# Reading an antibody interface on a DUF177 domain-containing protein

An arginine on one strand of the target, a DUF177 domain-containing protein, meets both chains of the starting antibody Fv. Near it lie a proline and a mixture of nonpolar, polar and acidic side chains. All structures and outcomes here are computed, so experiments might tell a different story.

Target sequence: MLDISHALKNPGRIYPLNVEVQLPELEVMGEVVSFENARITGELLGTGENVSVKGTVSADIIAHCARCLAPVRTSMETQVKETFVRPEKAGADSDAYPIVGTEIELEDLAKDALVLDLPMRFLCSEDCKGLCPKCGANRNERSCKCQEGEDNPFAAIRDLFSK

Starting Fv: VH: EVQLQQSGPELVKPGASVKMSCKASGYTYANVEFHWVKQKPGQGLEWIGYIWLDSGRTKYNEKFKGKATLTSDKSSSTAYMELSSLASEDSAVYYCARTDYSLELGYWGQGTLVTVSA VL: NIMMTQSPSSLAVSAGEKVTMSCKSSQSVFVSAVGINFLAWYQQKPGQSPKLLIYWASNRYSGVPDRFTGSGSGTDFTLTISSVQAEDLAVYYCHQVRGTSTFGGGTKLEIK

Computed backbone of the complex, before any changes:
């Protein structure tokens, strides 16, 4: 929770924001991702009874490569501009982020912003060679001795139909 | 095979700056990290920071913020480290290392010796 | 910030003996999204650069003899050399890469 009483007491004044946030692991579209070094930098502005946050959410992401299952660590940034309101006054804005007393939760804002910008899949390289279907070797790291076609179950099926 | 070639030894005066390089040869994909590690004579390994080759984003050990500056040149697969305001405690071997597919430091350079003397 | 503590700081054994060294982290190095303990062991022989021995706590890196065994999870890790050879004279470092990177203080192995 971040104390924002100073912004509520001084509407119209911009305060710098630079806060580290802790994000849990998330499952997104069947993929589990971990976040590291998550941070919000930007500006905090009181607008009377509300508070606005504008800035950048950044984090490192750890997930599986979609092709070879090796771990991938990559960094991302996304922009945010969101208003925090008291729940009792959130009529037409029912999805707005809540103010609780004189505090706000930046973790939910960061999570939502990062999730919306996540890529469909993670790759260790655009040229990822994947895993050998027979022995499971990571072809990016070493040569596979398995001959494609002889031990591939689809190769056996293909031979039956080509005869 | 990836190999890391670091720039040669440096003899510098107190207060000066030095910029060293670490060039990767062999196949290098965009999503790799170049790490820098300090080792004073007879002492252990001390992590300085890393840089993402692709984005140029950096992470630093707090101890080295203001002392070390990491940059990279994606097109040449080269990472750079500049050390500023050199003092005697900066005399050390500086290693670069690169992540492999395990995200561990599978590739190491030969080290760059920096000697700060009056 | 994750601290890494290695013990013992040094040890000496005769060739052919079994050695065990410990590495403890102040926080877990396990990343459940990928099911990996990001704990590595490095060997640094005199006058040489460090070399990766063990990755993901227990996987031997390419070219590493099978007398080297890494084990452990979470915060407690062990490197074992089942039958020490003369060429194993080195300092051994554990290392983590969650968030930032941290090396342990090292364990110096001497052969009597």
């Amino acid at each position: 929770m971040l104390d924002i009483s100073h912004a509520l007491k001084n509407p119209g004044r911009i305060y710098p924001l630079n806060v580290e946030v802790q994000l849990p692991e998330l499952e997104v579209m069947g993929e589990v991702v971990s976040f590291e070094n998550a941070r919000i930098t930007g500006e905090l502005l009181g607008t009377g009874e509300n508070v606005s946050v504008k800035g950048t959410v950044s984090a490192d992401i750890i997930a599986h490569c979609a092709r070879c299952l090796a771990p991938v660590r990559t960094s991302m940034e996304t922009q945010v501009k969101e208003t925090f309101v008291r729940p009792e006054k959130a009529g037409a804005d029912s999805d707005a982020y809540p103010i609780v007393g004189t505090e706000i939760e930046l973790e939910d804002l960061a999570k939502d912003a990062l999730v919306l910008d996540l890529p469909m899949r993670f790759l260790c390289s655009e040229d990822c060679k994947g895993l050998c279907p027979k022995c499971g070797a990571n072809r990016n790291e070493r040569s596979c001795k398995c001959q494609e076609g002889e031990d591939n179950p689809f190769a056996a099926i293909r031979d039956l139909f080509s005869k | 095979e990836v190999q890391l070639q670091q720039s040669g030894p440096e003899l510098v005066k107190p207060g000066a700056s030095v910029k060293m390089s670490c060039k990767a040869s062999g196949y290098t994909y965009a999503n790799v990290e170049f790490h820098w590690v300090k080792q004073k004579p007879g002492q252990g390994l001390e992590w300085i920071g890393y840089i993402w080759l692709d984005s140029g984003r950096t992470k630093y050990n707090e101890k080295f913020k203001g002392k070390a500056t990491l940059t990279s040149d994606k097109s040449s697969s080269t990472a750079y480290m500049e050390l500023s305001s050199l003092a005697s405690e900066d005399s050390a071997v500086y290693y670069c290392a690169r992540t492999d597919y395990s995200l561990e430091l599978g590739y190491w350079g030969q080290g760059t010796l920096v000697t700060v003397s009056a | 910030n994750i601290m890494m503590t290695q013990s013992p700081s040094s040890l000496a054994v005769s060739a052919g003996e079994k050695v065990t060294m410990s590495c403890k982290s102040s926080q877990s190095v396990f990343v459940s999204a990928v099911g990996i303990n990001f704990l590595a062991w490095y060997q640094q022989k005199p006058g040489q650069s460090p070399k990766l021995l063990i990755y993901w706590a227990s996987n031997r890196y390419s070219g590493v003899p099978d007398r080297f065994t890494g084990s452990g999870s979470g915060t407690d890790f062990t490197l074992t050399i089942s039958s020490v050879q003369a060429e194993d004279l080195a300092v051994y470092y554990c290392h983590q890469v969650r968030g930032t990177s941290t090396f342990g203080g090292g364990t110096k192995l001497e052969i009597k």

Numbering runs sequentially along each chain. H: and L: mark the antibody's heavy and light chains, and unprefixed residues belong to the target. Each design is compared with the current lead, initially the starting Fv.

## The loops around Pro71

The first design combines H:Ser102 to Ala with L:Ile36 to Glu, and predicted affinity falls. The isoleucine in CDR-L1 rests against Pro71 and the serine in CDR-H3 grazes it, but neither replacement keeps a steady contact. A carboxylate probably suits the nonpolar ring poorly, though either edit could be responsible.

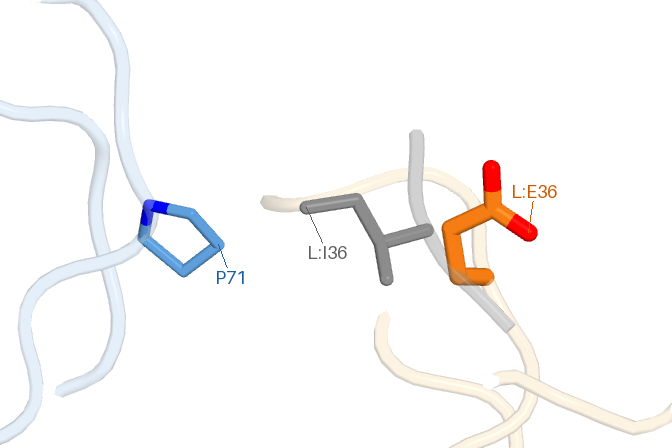
L:Ile36 to Glu beside Pro71, with the old side chain gray, the new one orange and the target residue blue. Dashes in these pictures mark polar contacts in a single prediction; only those that persist from model to model count as bonds in the text.

With H:Tyr50 to Val and H:Leu103 to Ile, modelled binding is much looser. Valine loses a light touch on Asp60. Leucine in CDR-H3 lies along Pro71, Val72 and Arg73, whereas isoleucine meets Glu141 instead. Branching may matter as much as hydrophobicity here, but the paired edit clouds that inference.

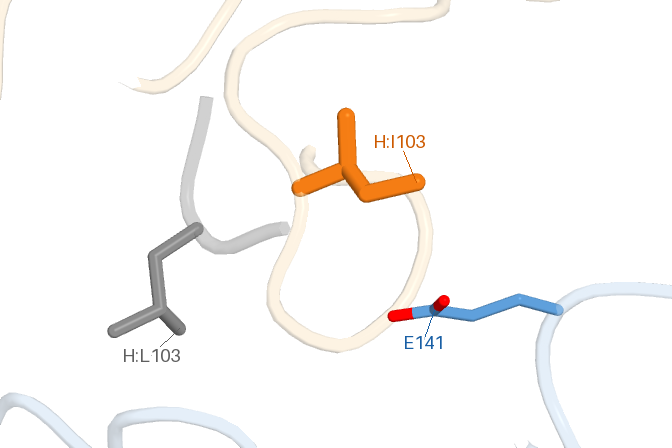
H:Leu103 to Ile near Glu141, with the old binder laid onto the new pose.

If L:Val34 to Asn goes ahead, the current lead is expected to remain the far better binder. This CDR-L1 valine nestles among Ile62, Ala63, His64 and Pro71, while the variant cannot be placed reliably. Burying an amide there would plausibly cost it hydrogen bonds to water without replacing them.

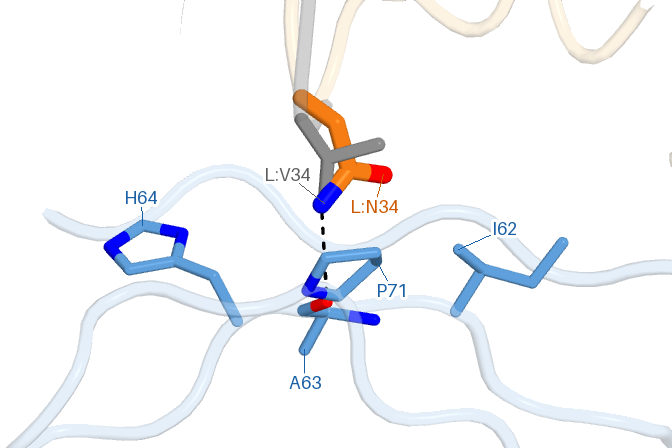
L:Val34 to Asn among Ile62, Ala63, His64 and Pro71.

## CDR-H2 and its neighbours across the strands

The H:Lys59 to Trp edit seems to help predicted binding. Lysine in CDR-H2 contacts only Asn37, while tryptophan spreads across Glu20, Asn37 and Arg39. Its broad, rigid ring probably covers this surface better than a flexible chain can. This design becomes the current lead.

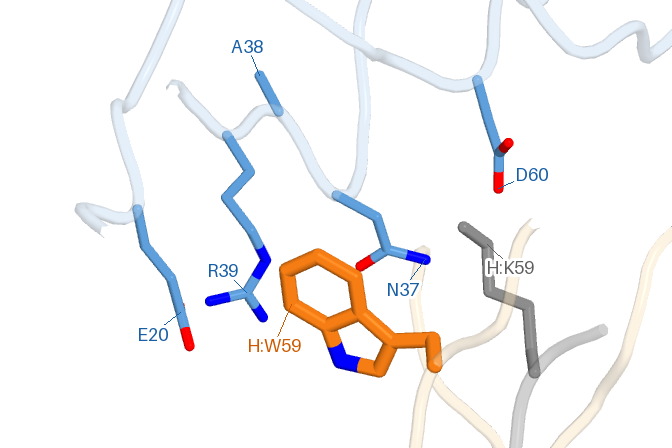
H:Lys59 to Trp with Glu20, Asn37, Ala38, Arg39 and Asp60.

A design with H:Trp59 to Asp and H:Leu103 to Val should, by prediction, bind far less avidly. Aspartate only brushes Asn37, and valine keeps Arg73 but loses Pro71. Both edits shrink the contact surface, and the acid may also be unwelcome near Glu20.

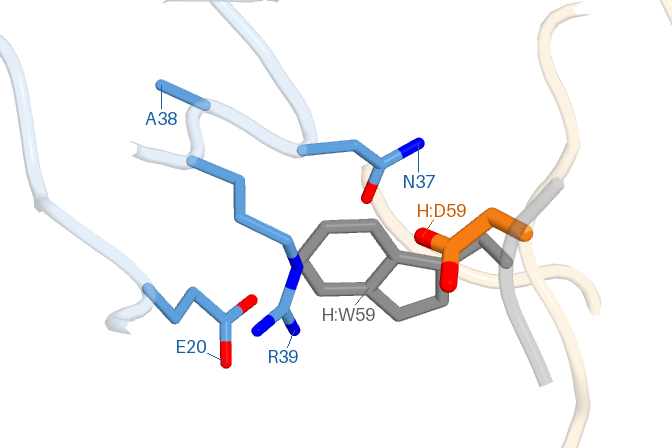
H:Trp59 to Asp with Glu20, Asn37, Ala38 and Arg39.

As for H:Trp52 to Tyr with H:Trp59 to Ser, computed binding ends up worse. Tyrosine preserves the hydrogen bond to Asp60 and the packing against Asp60, Arg73, Thr74 and Ser75. Serine hardly reaches Asn37 and misses Glu20 and Arg39, making it the likelier cause.

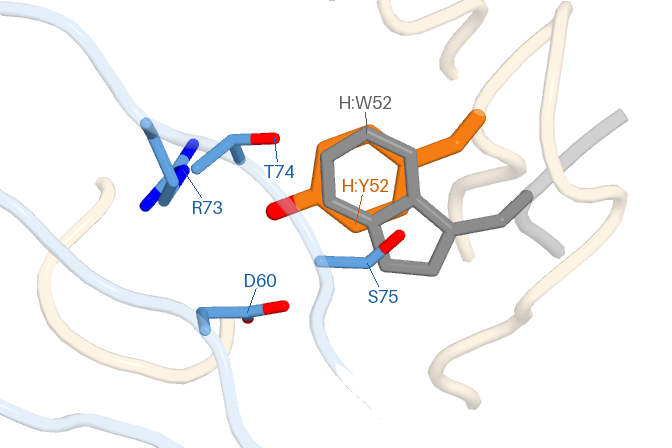
H:Trp52 to Tyr with Asp60, Arg73, Thr74 and Ser75.

Pairing H:Leu103 to Pro with L:Ser32 to Gln sharply diminishes predicted affinity. In the current lead, leucine lies against Pro71 and Arg73, and the CDR-L1 serine hydrogen-bonds to Glu25 through its backbone and side chain. The variant has no trustworthy placement. Proline might distort its loop, or glutamine might be too long for the serine's bonding geometry.

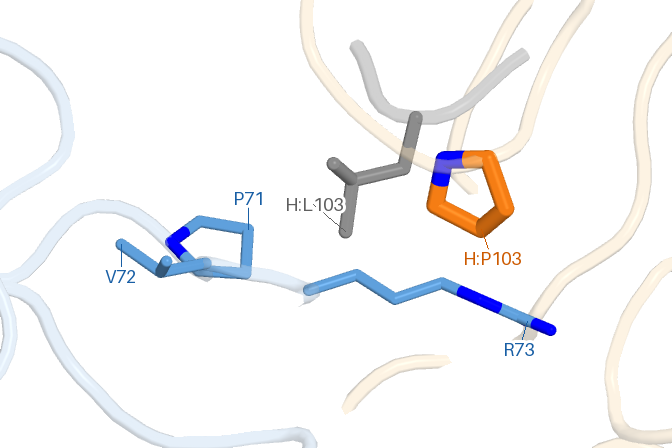
H:Leu103 to Pro near Pro71, Val72 and Arg73, with the variant laid onto the earlier pose.

For H:Arg57 to Leu with L:Val31 to Pro, the prediction is much looser binding. The CDR-H2 arginine forms a salt bridge with Asp60, hydrogen-bonds to Ser58 and the Asn37 backbone, and leans on Ser58 and Ala59. Leucine cannot supply those polar bonds. The valine only skims the target, although proline could reshape its loop. The variant's position is too uncertain to check either idea.

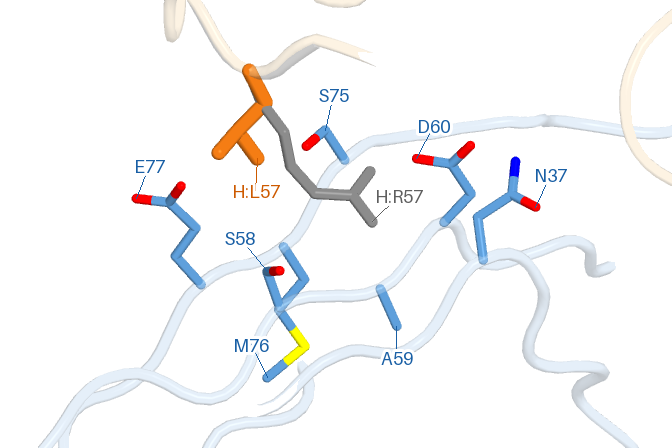
H:Arg57 to Leu near Asn37, Ser58, Ala59 and Asp60, with the variant laid onto the earlier pose.

If H:Trp52 to Tyr is made alongside H:Trp59 to Lys, the current lead remains the better predicted binder. Tyrosine still bonds to Asp60 and covers Arg73 through Ser75, though it packs less against Asp60. Lysine again reaches only Asn37, so lost coverage of Glu20 and Arg39 probably contributes.

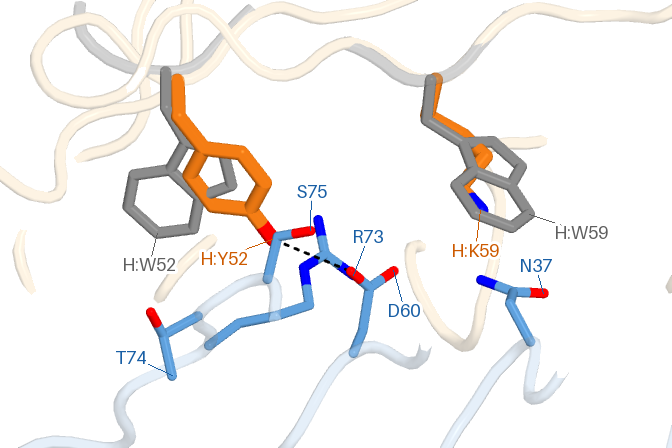
H:Trp52 to Tyr and H:Trp59 to Lys near Asn37, Asp60, Arg73, Thr74 and Ser75, with the old binder laid onto the new pose.

Together, H:Arg57 to Gln and L:Ser32 to Asn seem to hurt modelled binding badly. Glutamine gives up the Asp60 salt bridge and nearby hydrogen bonds for glancing contacts, while asparagine loses the bonds to Glu25. Polarity alone apparently cannot stand in for a particular charge and reach.

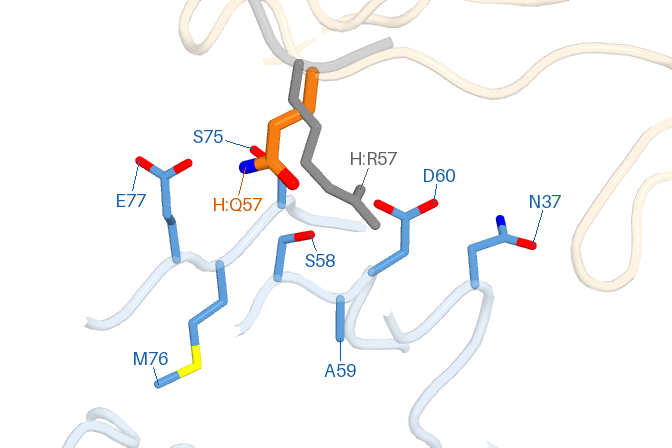
H:Arg57 to Gln with Asn37, Ser58, Asp60, Ser75 and Glu77.

The design with H:Tyr50 to Ile alone is expected to bind far less avidly. In the current lead, this CDR-H2 tyrosine hydrogen-bonds to Asn37 and Asp60, whereas isoleucine merely grazes Arg73. H:Trp52 also loses its Asp60 bond, suggesting that the tyrosine supports a wider network.

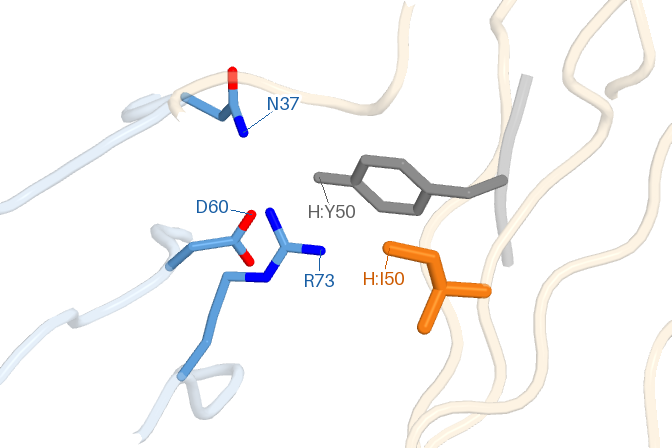
H:Tyr50 to Ile with Asn37, Asp60 and Arg73.

## Asn37 and the rim of the interface

As for H:Ser102 to Thr with L:Thr100 to Ser, predicted binding ends up better, and both edits join the current lead. Neither residue at H:102 holds a steady target contact, and both at L:100, in CDR-L3, just brush Asn37. These contacts do not explain the gain. It may be indirect, since new hydrogen bonds link H:Ser55 with Ser75, H:Arg57 with the Ser58 backbone, and H:Trp59 with Asn37.

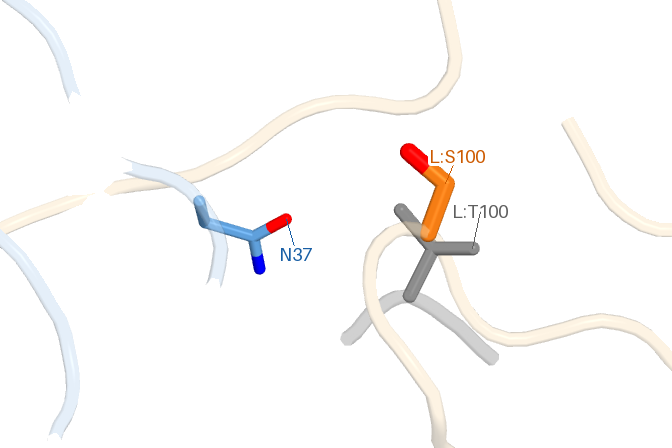
L:Thr100 to Ser beside Asn37.

After H:Tyr50 to Trp and L:Val97 to Leu, computed affinity is greatly diminished. The tyrosine now bonds to Asn37, Asp60 and Arg73, but tryptophan, bulkier and lacking a hydroxyl, makes none of these bonds. Leucine retains valine's backbone bond to Arg73, so suspicion falls mainly on the heavy-chain edit.

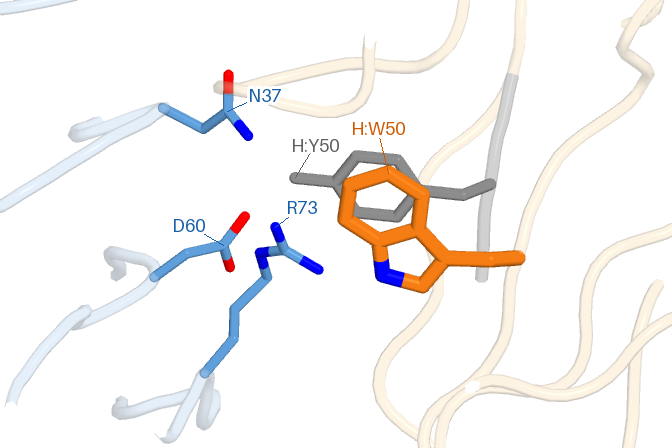
H:Tyr50 to Trp with Asn37, Asp60 and Arg73.

With L:Ala57 to Gly, the design is predicted to bind much like the current lead, and the edit is not kept. Neither residue at this CDR-L2 position engages the target, so removing a methyl group plausibly matters little. The new bonds to Ser75 and the Ser58 backbone disappear too, a caution against giving them much weight.

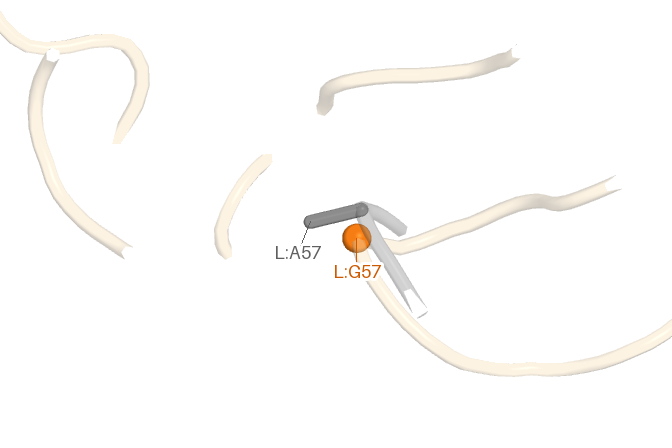
L:Ala57 to Gly, with no target residue close enough to draw.

If H:Trp59 to Leu goes ahead, the current lead is expected to stay the better binder. Leucine touches Asn37 but loses the hydrogen bond to it, along with the contacts to Glu20 and Arg39. Tryptophan's advantage therefore seems to involve breadth, beyond simple hydrophobicity.

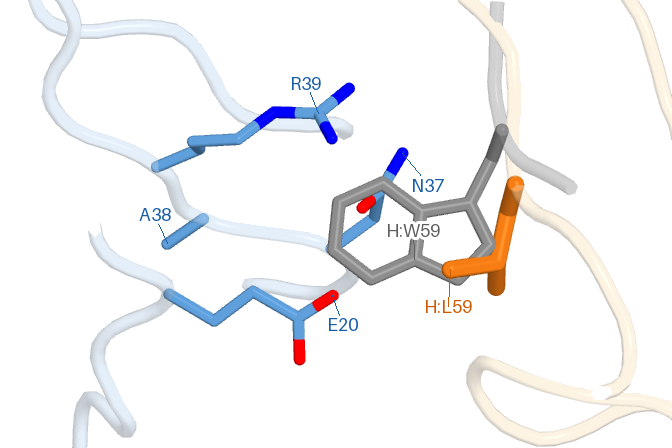
H:Trp59 to Leu with Glu20, Asn37, Ala38 and Arg39.

## The heavy chain around Arg73

The H:Leu103 to Ser edit seems to hurt predicted binding severely. Leucine spans Pro71, Val72 and Arg73, while serine scarcely reaches Arg73. This edit isolates the position and suggests that it needs nonpolar bulk, which can lie against both a proline ring and an arginine's hydrocarbon stem.

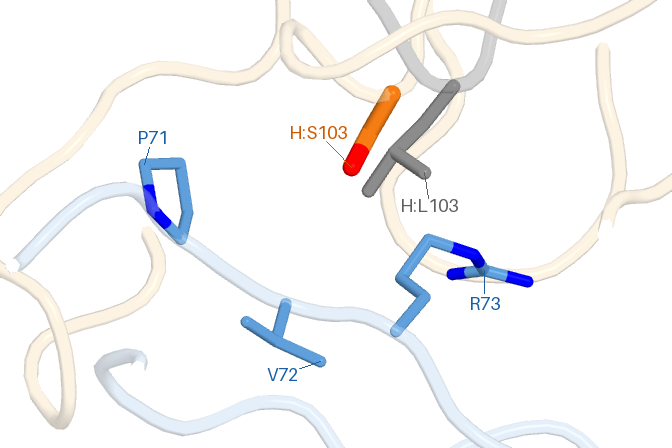
H:Leu103 to Ser with Pro71, Val72 and Arg73.

The design with H:Glu33 to Gln and H:Tyr101 to Pro is predicted to bind more avidly, and it becomes the current lead. In CDR-H1, a salt bridge to Arg73 gives way to faint contacts with Asp60 and Arg73. In CDR-H3, a light touch on Glu141 becomes one on Pro71. The contacts leave the gain unexplained. Glutamine might ease repulsion near Asp60, or proline might stiffen the loop, but neither edit is tested alone.

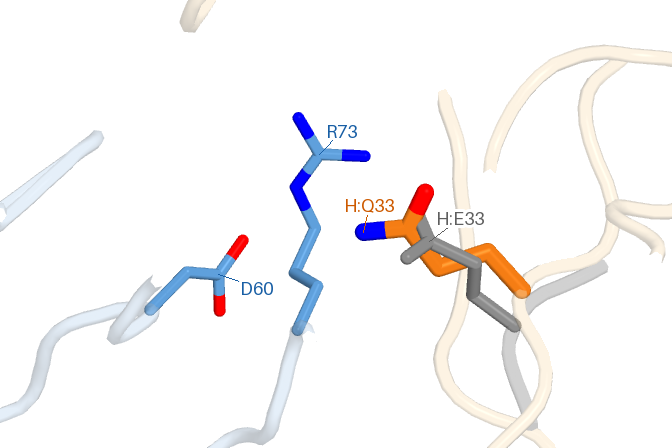
H:Glu33 to Gln with Asp60 and Arg73.

## The whole interface

The best design overall carries H:Glu33 to Gln, H:Lys59 to Trp, H:Tyr101 to Pro, H:Ser102 to Thr and L:Thr100 to Ser. It is predicted to bind far better than the starting Fv, and its interface is modelled with confidence.

Final Fv: VH: EVQLQQSGPELVKPGASVKMSCKASGYTYANVQFHWVKQKPGQGLEWIGYIWLDSGRTWYNEKFKGKATLTSDKSSSTAYMELSSLASEDSAVYYCARTDPTLELGYWGQGTLVTVSA VL: NIMMTQSPSSLAVSAGEKVTMSCKSSQSVFVSAVGINFLAWYQQKPGQSPKLLIYWASNRYSGVPDRFTGSGSGTDFTLTISSVQAEDLAVYYCHQVRGSSTFGGGTKLEIK

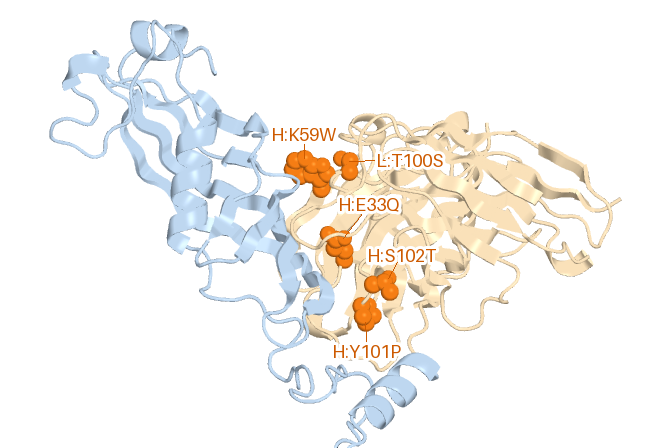
The final complex, with the target pale blue, the binder pale orange and the side chains that differ from the start as orange spheres.

Around Pro71, the predictions favor well-fitted nonpolar side chains: H:Leu103, L:Val34 and, less certainly, L:Ile36. Around Asn37 and Asp60, they favor the hydroxyl-bearing ring of H:Tyr50, with the broad ring of H:Trp59 extending to Glu20 and Arg39. Paired edits also suggest keeping the long, positive H:Arg57 for Asp60 and the small L:Ser32 for Glu25. An aromatic ring at H:52 covers Arg73 through Ser75, though the choice between tryptophan and tyrosine is never isolated.

The predictions favor H:Gln33 with H:Pro101, and H:Thr102 with L:Ser100, on evidence that applies only to each pair. They argue against polar replacements on the Pro71 patch, smaller side chains at H:59, and any of the tested substitutes for H:Tyr50 or H:Leu103, even those that look chemically conservative.